# Designing a minibinder for a Caulobacter DUF86 protein

The target, a DUF86 domain-containing protein from Caulobacter: MSKTSRDAAARLGDIEKAIQRIRLYPAGLDADGLEASFMAFDAVLMNIQVIGESVSKLPDSLKAVVDPAPPWTQIVAVRNLVSHGYPDVDPDVIWTIVTTRLEDLEVAVDQMSRALATR

The starting binder, a 69-residue minibinder: DALEILLLFLNYLGQGGKKEEIKEAIEKGASDEEIEKLVREATDDEEIIEGFMEILKEYREEKKKKKSQ

Predicted starting complex, target first:
Amino acid sequence: MSKTSRDAAARLGDIEKAIQRIRLYPAGLDADGLEASFMAFDAVLMNIQVIGESVSKLPDSLKAVVDPAPPWTQIVAVRNLVSHGYPDVDPDVIWTIVTTRLEDLEVAVDQMSRALATR
Amino acid sequence: DALEILLLFLNYLGQGGKKEEIKEAIEKGASDEEIEKLVREATDDEEIIEGFMEILKEYREEKKKKKSQ
């Protein structure tokens, strides 16, 4: 129980860091930023994979406290899509997912962190 | 939205050679069972199959809401 709670807290920390890193690389770099765009996109893909792996290792009982629940199965599956589909992953779809879904995940992480802290 | 995530799955499934067949089945309103058979022909990854069927359900529900409004 105590070790499981420490492991979950570490996973949540990893998710939080990954979200912060994804927000550092905004969509819409122009043609003059092309080289930085490639680096930003690769960094986003790496951090999406960190998120998916960390979510897959969170206890189901902790994910159950989140309301409204994000689509946990889809979050985990996107990691597999990215790892198996690179370099064919469509950048526009990834940026759309990032810009429309990260806030819900961040709220979910906060809810889980609060649940762990109320011991 | 559901469409963007569905496209990500379809692009992945295209590596198995089934993208257009699955896309056409969705457009024709094929059953979930028929579409799942096509997806399983493209991949053995159970997480991708399950995720695809979930996003397909969301997509179809979103389309029904738009048409009924």
């Amino acid at each position: 129980m105590s070790k499981t709670s420490r492991d979950a807290a570490a996973r949540l920390g990893d998710i939080e860091k990954a979200i912060q890193r994804i927000r550092l690389y905004p969509a819409g770099l122009d043609a003059d930023g092309l080289e930085a765009s490639f680096m930003a996109f690769d960094a986003v893909l790496m951090n999406i994979q960190v998120i998916g792996e960390s979510v897959s290792k969170l206890p189901d009982s902790l994910k159950a406290v989140v309301d409204p629940a994000p689509p946990w199965t889809q979050i985990v599956a996107v990691r597999n899509l990215v790892s198996h589909g690179y370099p064919d992953v469509d950048p526009d779809v990834i940026w759309t997912i990032v810009t429309t879904r990260l806030e819900d995940l961040e709220v979910a992480v906060d809810q889980m962190s609060r649940a762990l802290a109320t011991r | 939205d559901a469409l963007e995530i569905l496209l990500l799955f379809l692009n992945y499934l295209g590596q198995g050679g089934k993208k257009e067949e699955i896309k056409e089945a969705i457009e024709k309103g094929a059953s979930d069972e028929e579409i799942e058979k096509l997806v399983r022909e493209a991949t053995d990854d159970e997480e991708i199959i399950e995720g695809f069927m979930e996003i397909l359900k969301e997509y179809r529900e979103e389309k029904k809401k738009k048409k009924s409004q």

The target site is mostly helical, with hydrophobic residues such as Val78, Leu81 and Ile97 alongside polar ones such as Gln74, Asn80 and Arg101. All structures and outcomes here are computed predictions, untested by experiment. Every replacement is in the binder, and each candidate is built from and compared with the working design, the best so far.

1. What does Glu54Asp, in the fourth helix, do to the starting binder? The modelled interface improves greatly, and this becomes the working design. The starting binder has no reliable placement on the target, whereas Asp54 now rests against target Gln74 and hydrogen bonds to it. The shorter side chain may hold the same acidic group at a better distance from that amide.

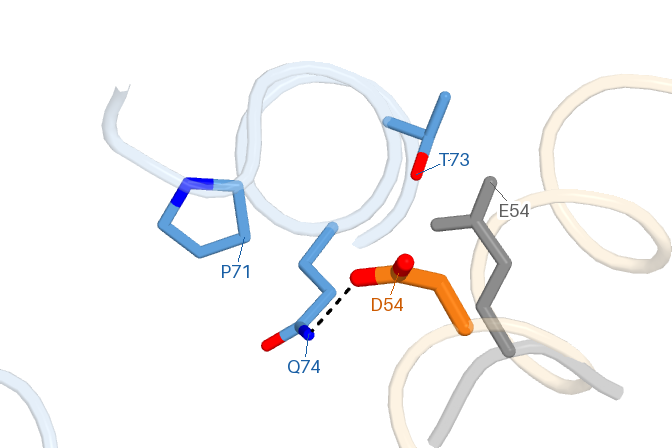
Glu54Asp near target Pro71, Thr73 and Gln74, with the old side chain in gray, the new one in orange and target residues in blue. Here and below, any dashes link polar atoms that lie close in one sampled model; a bond that most other predictions lack is treated as absent in the text.

2. How does the neighbouring replacement Ile55Gln fare? It is predicted to impair binding severely. Ile55 lies against target Gln74, but with glutamine the binder has no dependable position. A compact, branched side chain may fit here better than a long, flexible one.

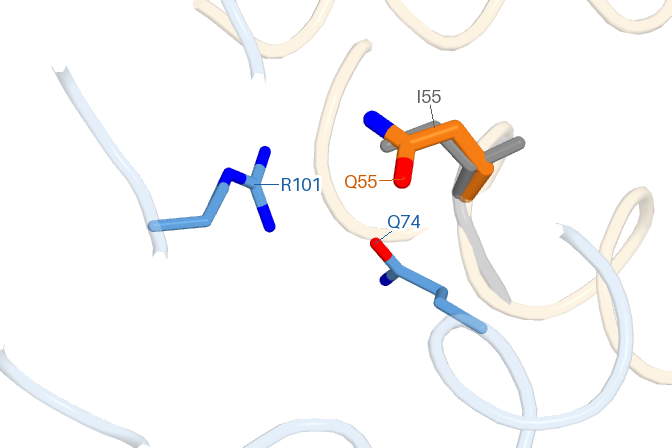
Ile55Gln, laid onto the earlier design's pose, with target Gln74 and Arg101.

3. What happens with Asp1Trp at the binder's N-terminus? The modelled interface deteriorates sharply. Asp1 only grazes target Thr96, Thr100 and Arg101, yet tryptophan leaves the docking uncertain. Those faint contacts explain little, though losing a negative charge near the arginine could matter.

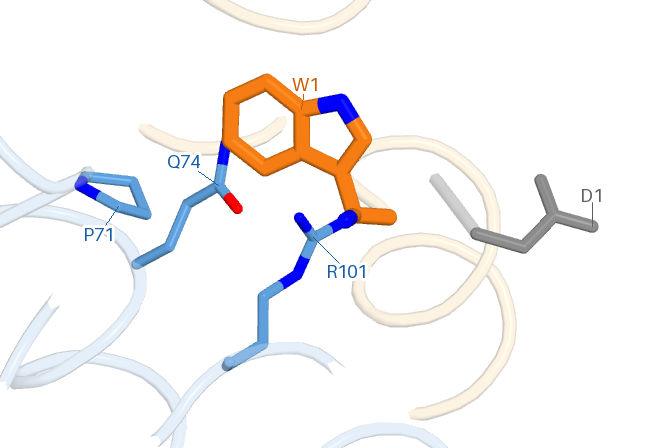
Asp1Trp with target Pro71, Gln74 and Arg101.

4. What follows from Phe9Asp in the first helix? Predicted binding is badly impaired. Phe9 sits against target Ala77 and Leu81, and with aspartate no clear binding mode emerges. A charge is probably costly on this nonpolar patch, which offers nothing to replace the water it would shed.

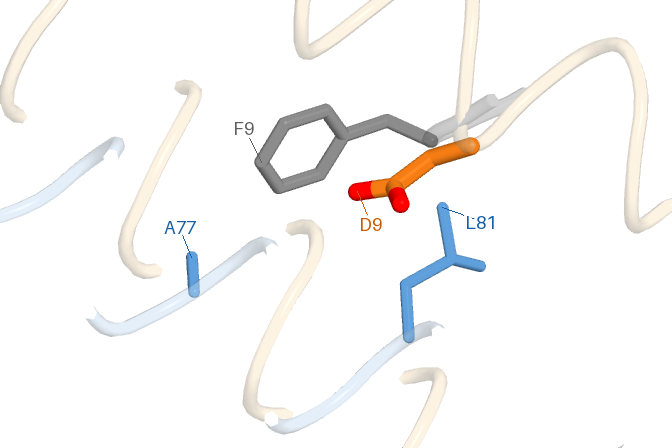
Phe9Asp with target Ala77 and Leu81.

5. How do Phe9Ile and Glu58Trp work together? The modelled interface deteriorates greatly, and the binder's placement becomes unreliable. Isoleucine keeps position 9 nonpolar, but tryptophan cannot reproduce the salt bridge from Glu58 to target Arg101 and may also forfeit its hydrogen bond to target Gln74. That is a plausible cause, although neither replacement is tested alone.

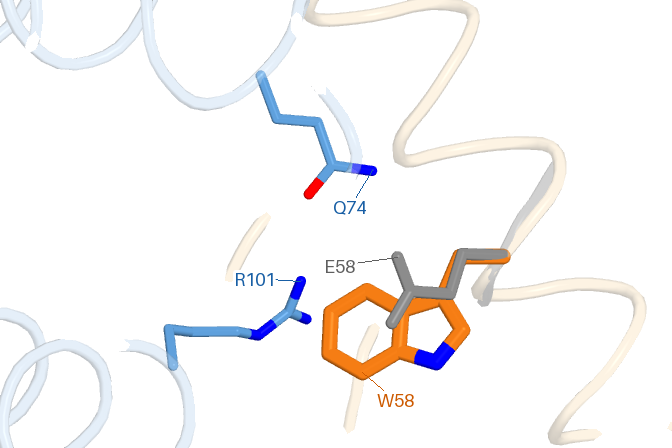
Glu58Trp, laid onto the earlier design's pose, with target Gln74 and Arg101.

6. What is the effect of Asp45Glu, in the loop before the fourth helix? It is predicted to impair binding. Asp45 hydrogen bonds to target Asn80, while the longer Glu45 bonds to target His84 instead. Since the charge is unchanged, reach seems to matter, and the new partner apparently does not make up for the old.

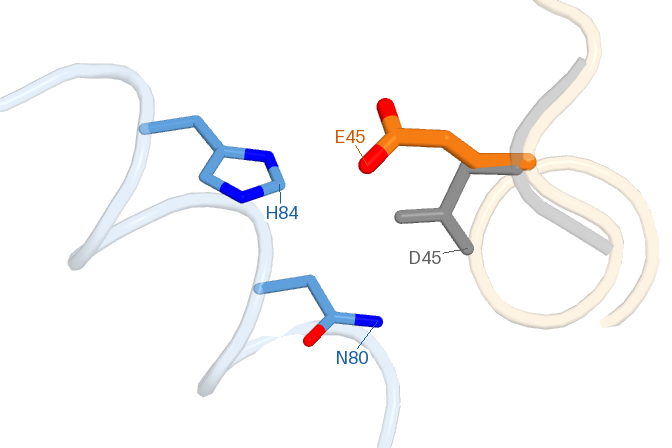
Asp45Glu with target Asn80 and His84.

7. What comes of pairing Asp45Thr with Ile55Met? There is a steep deterioration in the modelled interface, with no settled docking. The pair removes both the carboxylate that bonds to target Asn80 and the branched side chain beside target Gln74. Either loss could be responsible.

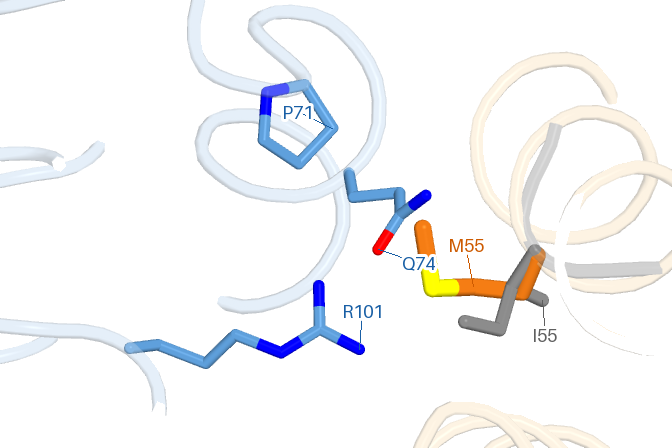
Ile55Met, laid onto the earlier design's pose, with target Pro71, Gln74 and Arg101.

8. How does a candidate with Glu4Leu and Glu47Arg compare? The pair is predicted to impair binding heavily, leaving the binder without a trustworthy position. In the working design, Glu4 touches target Thr96, and Glu47 lies against target Val76 while hydrogen bonding to target Asn80. A longer, positive side chain at 47 may upset that arrangement, but its effect cannot be separated from the leucine's.

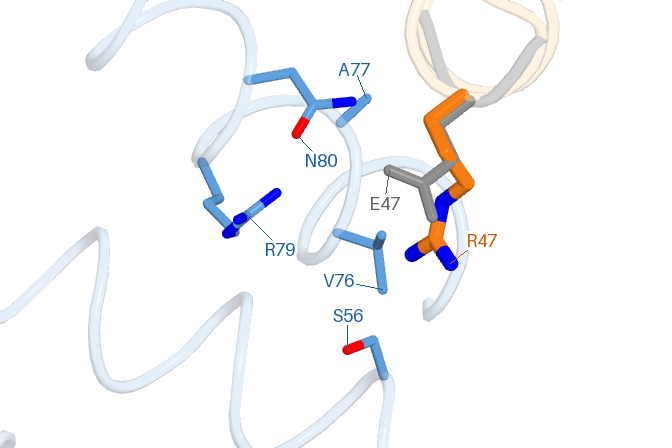
Glu47Arg, laid onto the earlier design's pose, with target Ser56, Val76, Ala77, Arg79 and Asn80.

9. What about Phe9Ile combined with Glu47Val? The modelled interface deteriorates. Ile9 keeps contact with target Leu81 but not Ala77. Val47 touches target Val76, Ala77 and Asn80 but cannot make the glutamate's hydrogen bond to Asn80, and binder Asp45 gains a bond to target His84. The added packing may be poor compensation for the lost polar contact, though Ile9 could also contribute.

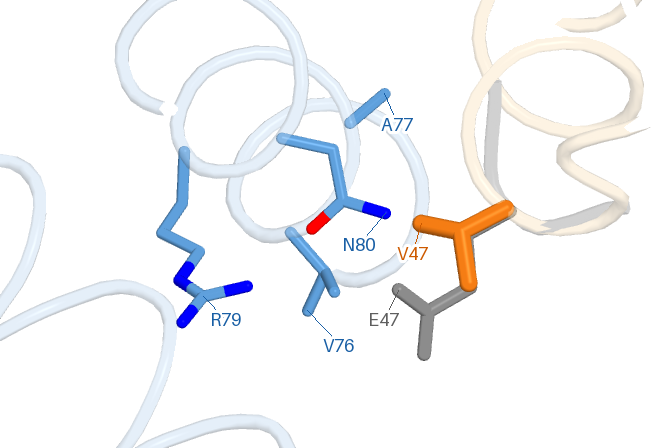
Glu47Val with target Val76, Ala77, Arg79 and Asn80.

10. Where do Leu8Phe and Ile55Asp lead? Predicted binding suffers a large impairment, and the docking becomes uncertain. Leu8 nestles among target Val78, Leu81 and Val93, where a rigid ring may not fit. Aspartate at 55 also puts a charge where isoleucine met target Gln74, so either replacement might be the cause.

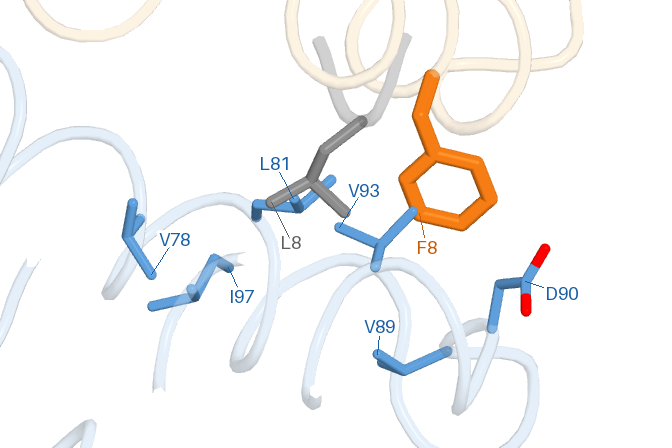
Leu8Phe with target Val78, Leu81, Val89, Asp90, Val93 and Ile97.

11. What does Glu4Pro do near the start of the first helix? The modelled interface improves, and the candidate becomes the working design. Like the glutamate, Pro4 touches target Thr96, and binder Asp1 gains a backbone hydrogen bond to target Arg101. Proline is often tolerated in a helix's first turn, and its rigidity may position the N-terminus for that bond.

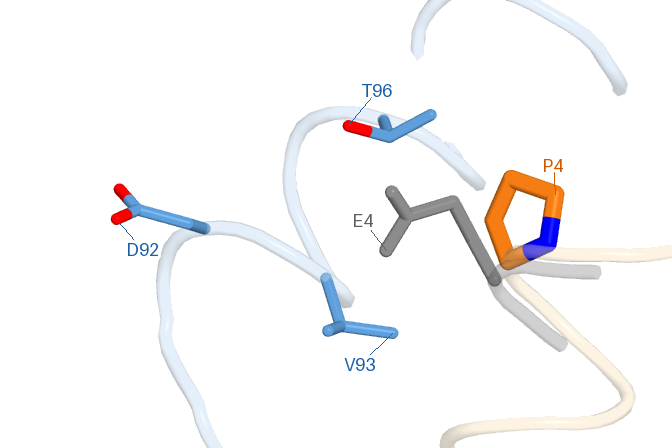
Glu4Pro with target Asp92, Val93 and Thr96.

12. How do Ile5Ala and Ile55Phe fare together? They are predicted to impair binding greatly. Ile5 meets target Ile97 and Arg101, whereas Ala5 reaches only Ile97. Phe55 keeps contact with target Gln74 and, along with binder Phe9, now touches target Val78. However, binder Asp1 loses its bond to target Arg101, and binder Ile48 leaves target Leu81. Shrinking one side chain and enlarging the other may shift how the helices sit.

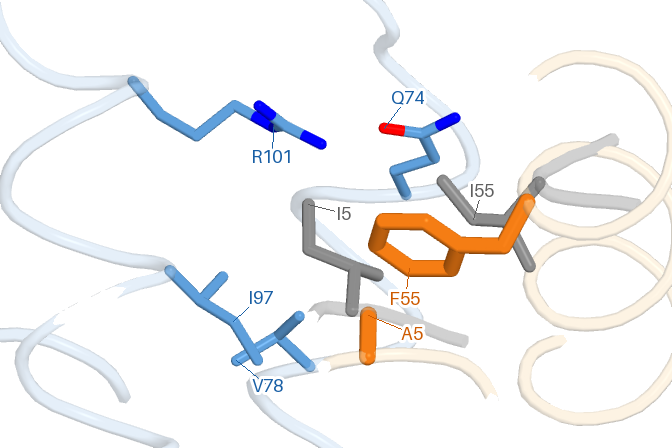
Ile55Phe and Ile5Ala with target Gln74, Val78, Ile97 and Arg101.

13. What results from Phe9Ala with Ile22Val? The modelled interface improves, so both are carried forward. Ala9 retains contact with target Leu81 and gives up Ala77, while position 22, in the second helix, has no lasting target contact before or after. Binder Asn11 gains a hydrogen bond to the backbone of target Asp88, and binder Leu8 parts from target Val93. A smaller nonpolar residue at 9 may let the helix resettle, though Val22 could act through the binder's fold.

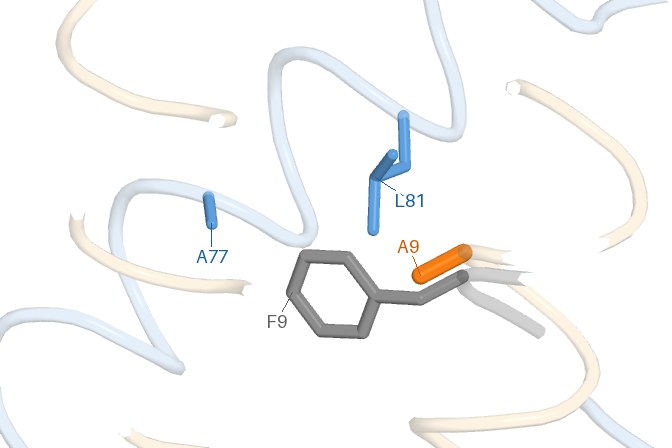
Phe9Ala with target Ala77 and Leu81.

14. What does Lys57Arg bring to the fourth helix? The modelled interface is essentially unchanged, and the working design keeps lysine. Neither side chain holds a contact with the target, which is consistent with one positive residue serving about as well as the other.

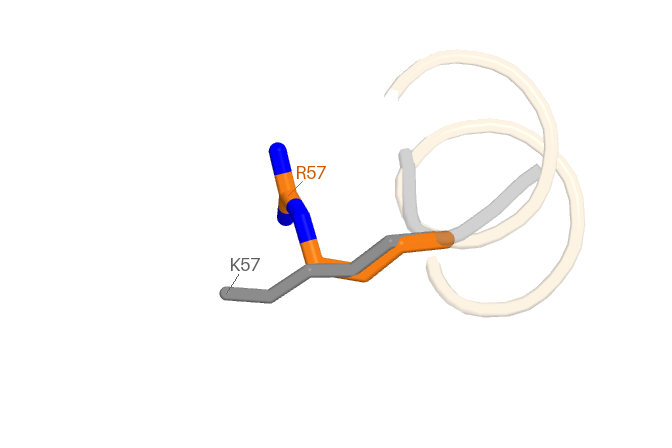
Lys57Arg, with no target residue close enough to be drawn.

15. How does Pro4Met turn out? Binding is predicted to be strongly impaired. Met4 keeps the contact with target Thr96 and adds target Val93, but the hydrogen bonds from binder Asp1 to target Arg101 and from binder Asn11 to target Asp88 both disappear. This suggests that proline's shaping of the backbone is worth more than extra hydrophobic reach.

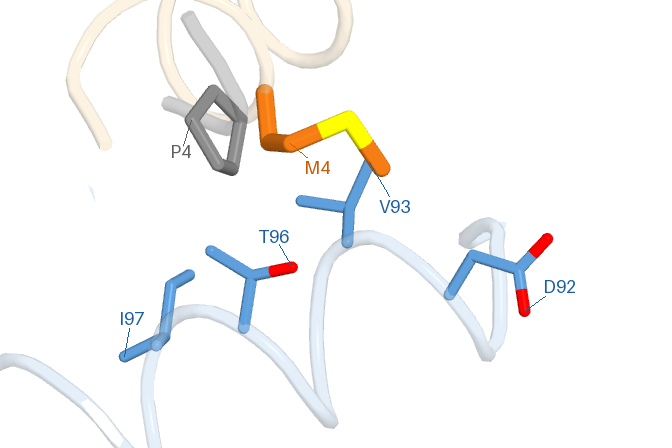
Pro4Met with target Asp92, Val93, Thr96 and Ile97.

16. What happens when Asp32Leu accompanies Ile55Thr? The modelled interface improves, and both enter the working design. Position 32, in the third helix, makes no persistent target contact with either residue. Thr55 still lies against target Gln74, while binder Ile5 gains contacts with target Gln74 and Val78, and binder Asp54 loses its hold on Gln74. Threonine is branched like isoleucine but smaller, which may make room for Ile5, although Leu32 may share the credit.

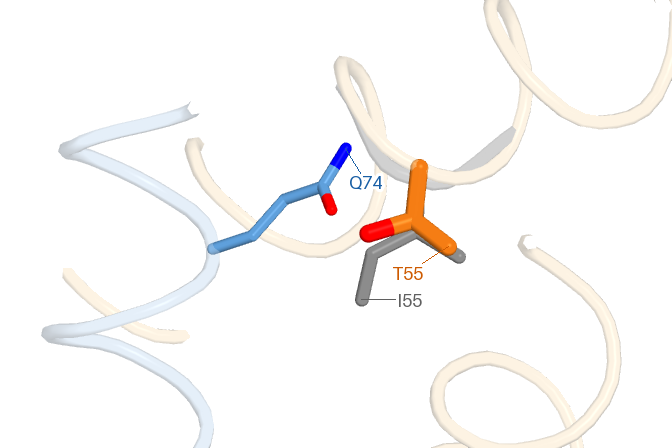
Ile55Thr with target Gln74.

This last candidate is the best overall. It carries Glu4Pro, Phe9Ala, Ile22Val, Asp32Leu, Glu54Asp and Ile55Thr, and its modelled interface is greatly improved over the start and predicted with confidence.

The final sequence: DALPILLLALNYLGQGGKKEEVKEAIEKGASLEEIEKLVREATDDEEIIEGFMDTLKEYREEKKKKKSQ

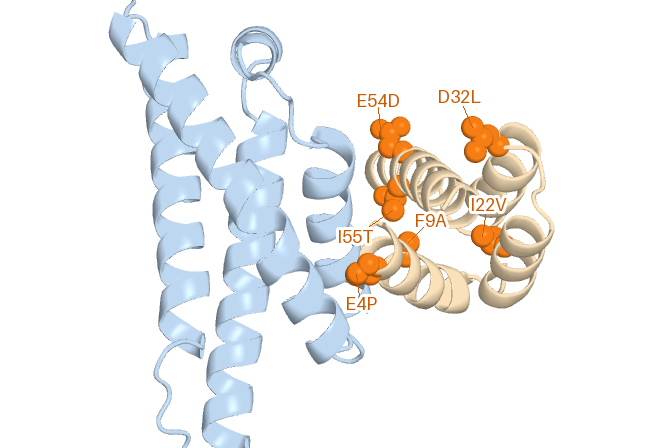
The whole final complex, with the target in pale blue, the binder in pale orange and the side chains that differ from the start as orange spheres.

For this target, the predictions favor a binder whose first helix covers the hydrophobic surface. Ile5 meets target Val78 and Ile97, Leu7 meets target Val93, and Leu8, a small Ala9 and Tyr12 gather around target Leu81. A rigid Pro4 suits the start of that helix, with hydrogen bonds from Asp1, Asn11 and Gln15 to target Arg101, Asp88 and His84 respectively.

On the fourth helix and the loop before it, the predictions favor acids of the right length: Asp45 and Glu47 for target Asn80, Asp54 now bonded to target Thr73, and Glu58 for target Gln74 and Arg101. Among them, Ile48 rests on target Asn80 and Leu81, and a compact, branched Thr55 on target Gln74.

They argue against tryptophan at binder position 1, methionine at 4, aspartate at 9, glutamate at 45 and glutamine at 55. With less certainty, since these changes come only in pairs, they also discourage shrinking Ile5, enlarging Leu8, putting bulk or charge at 55, and giving up the acids at 47 and 58.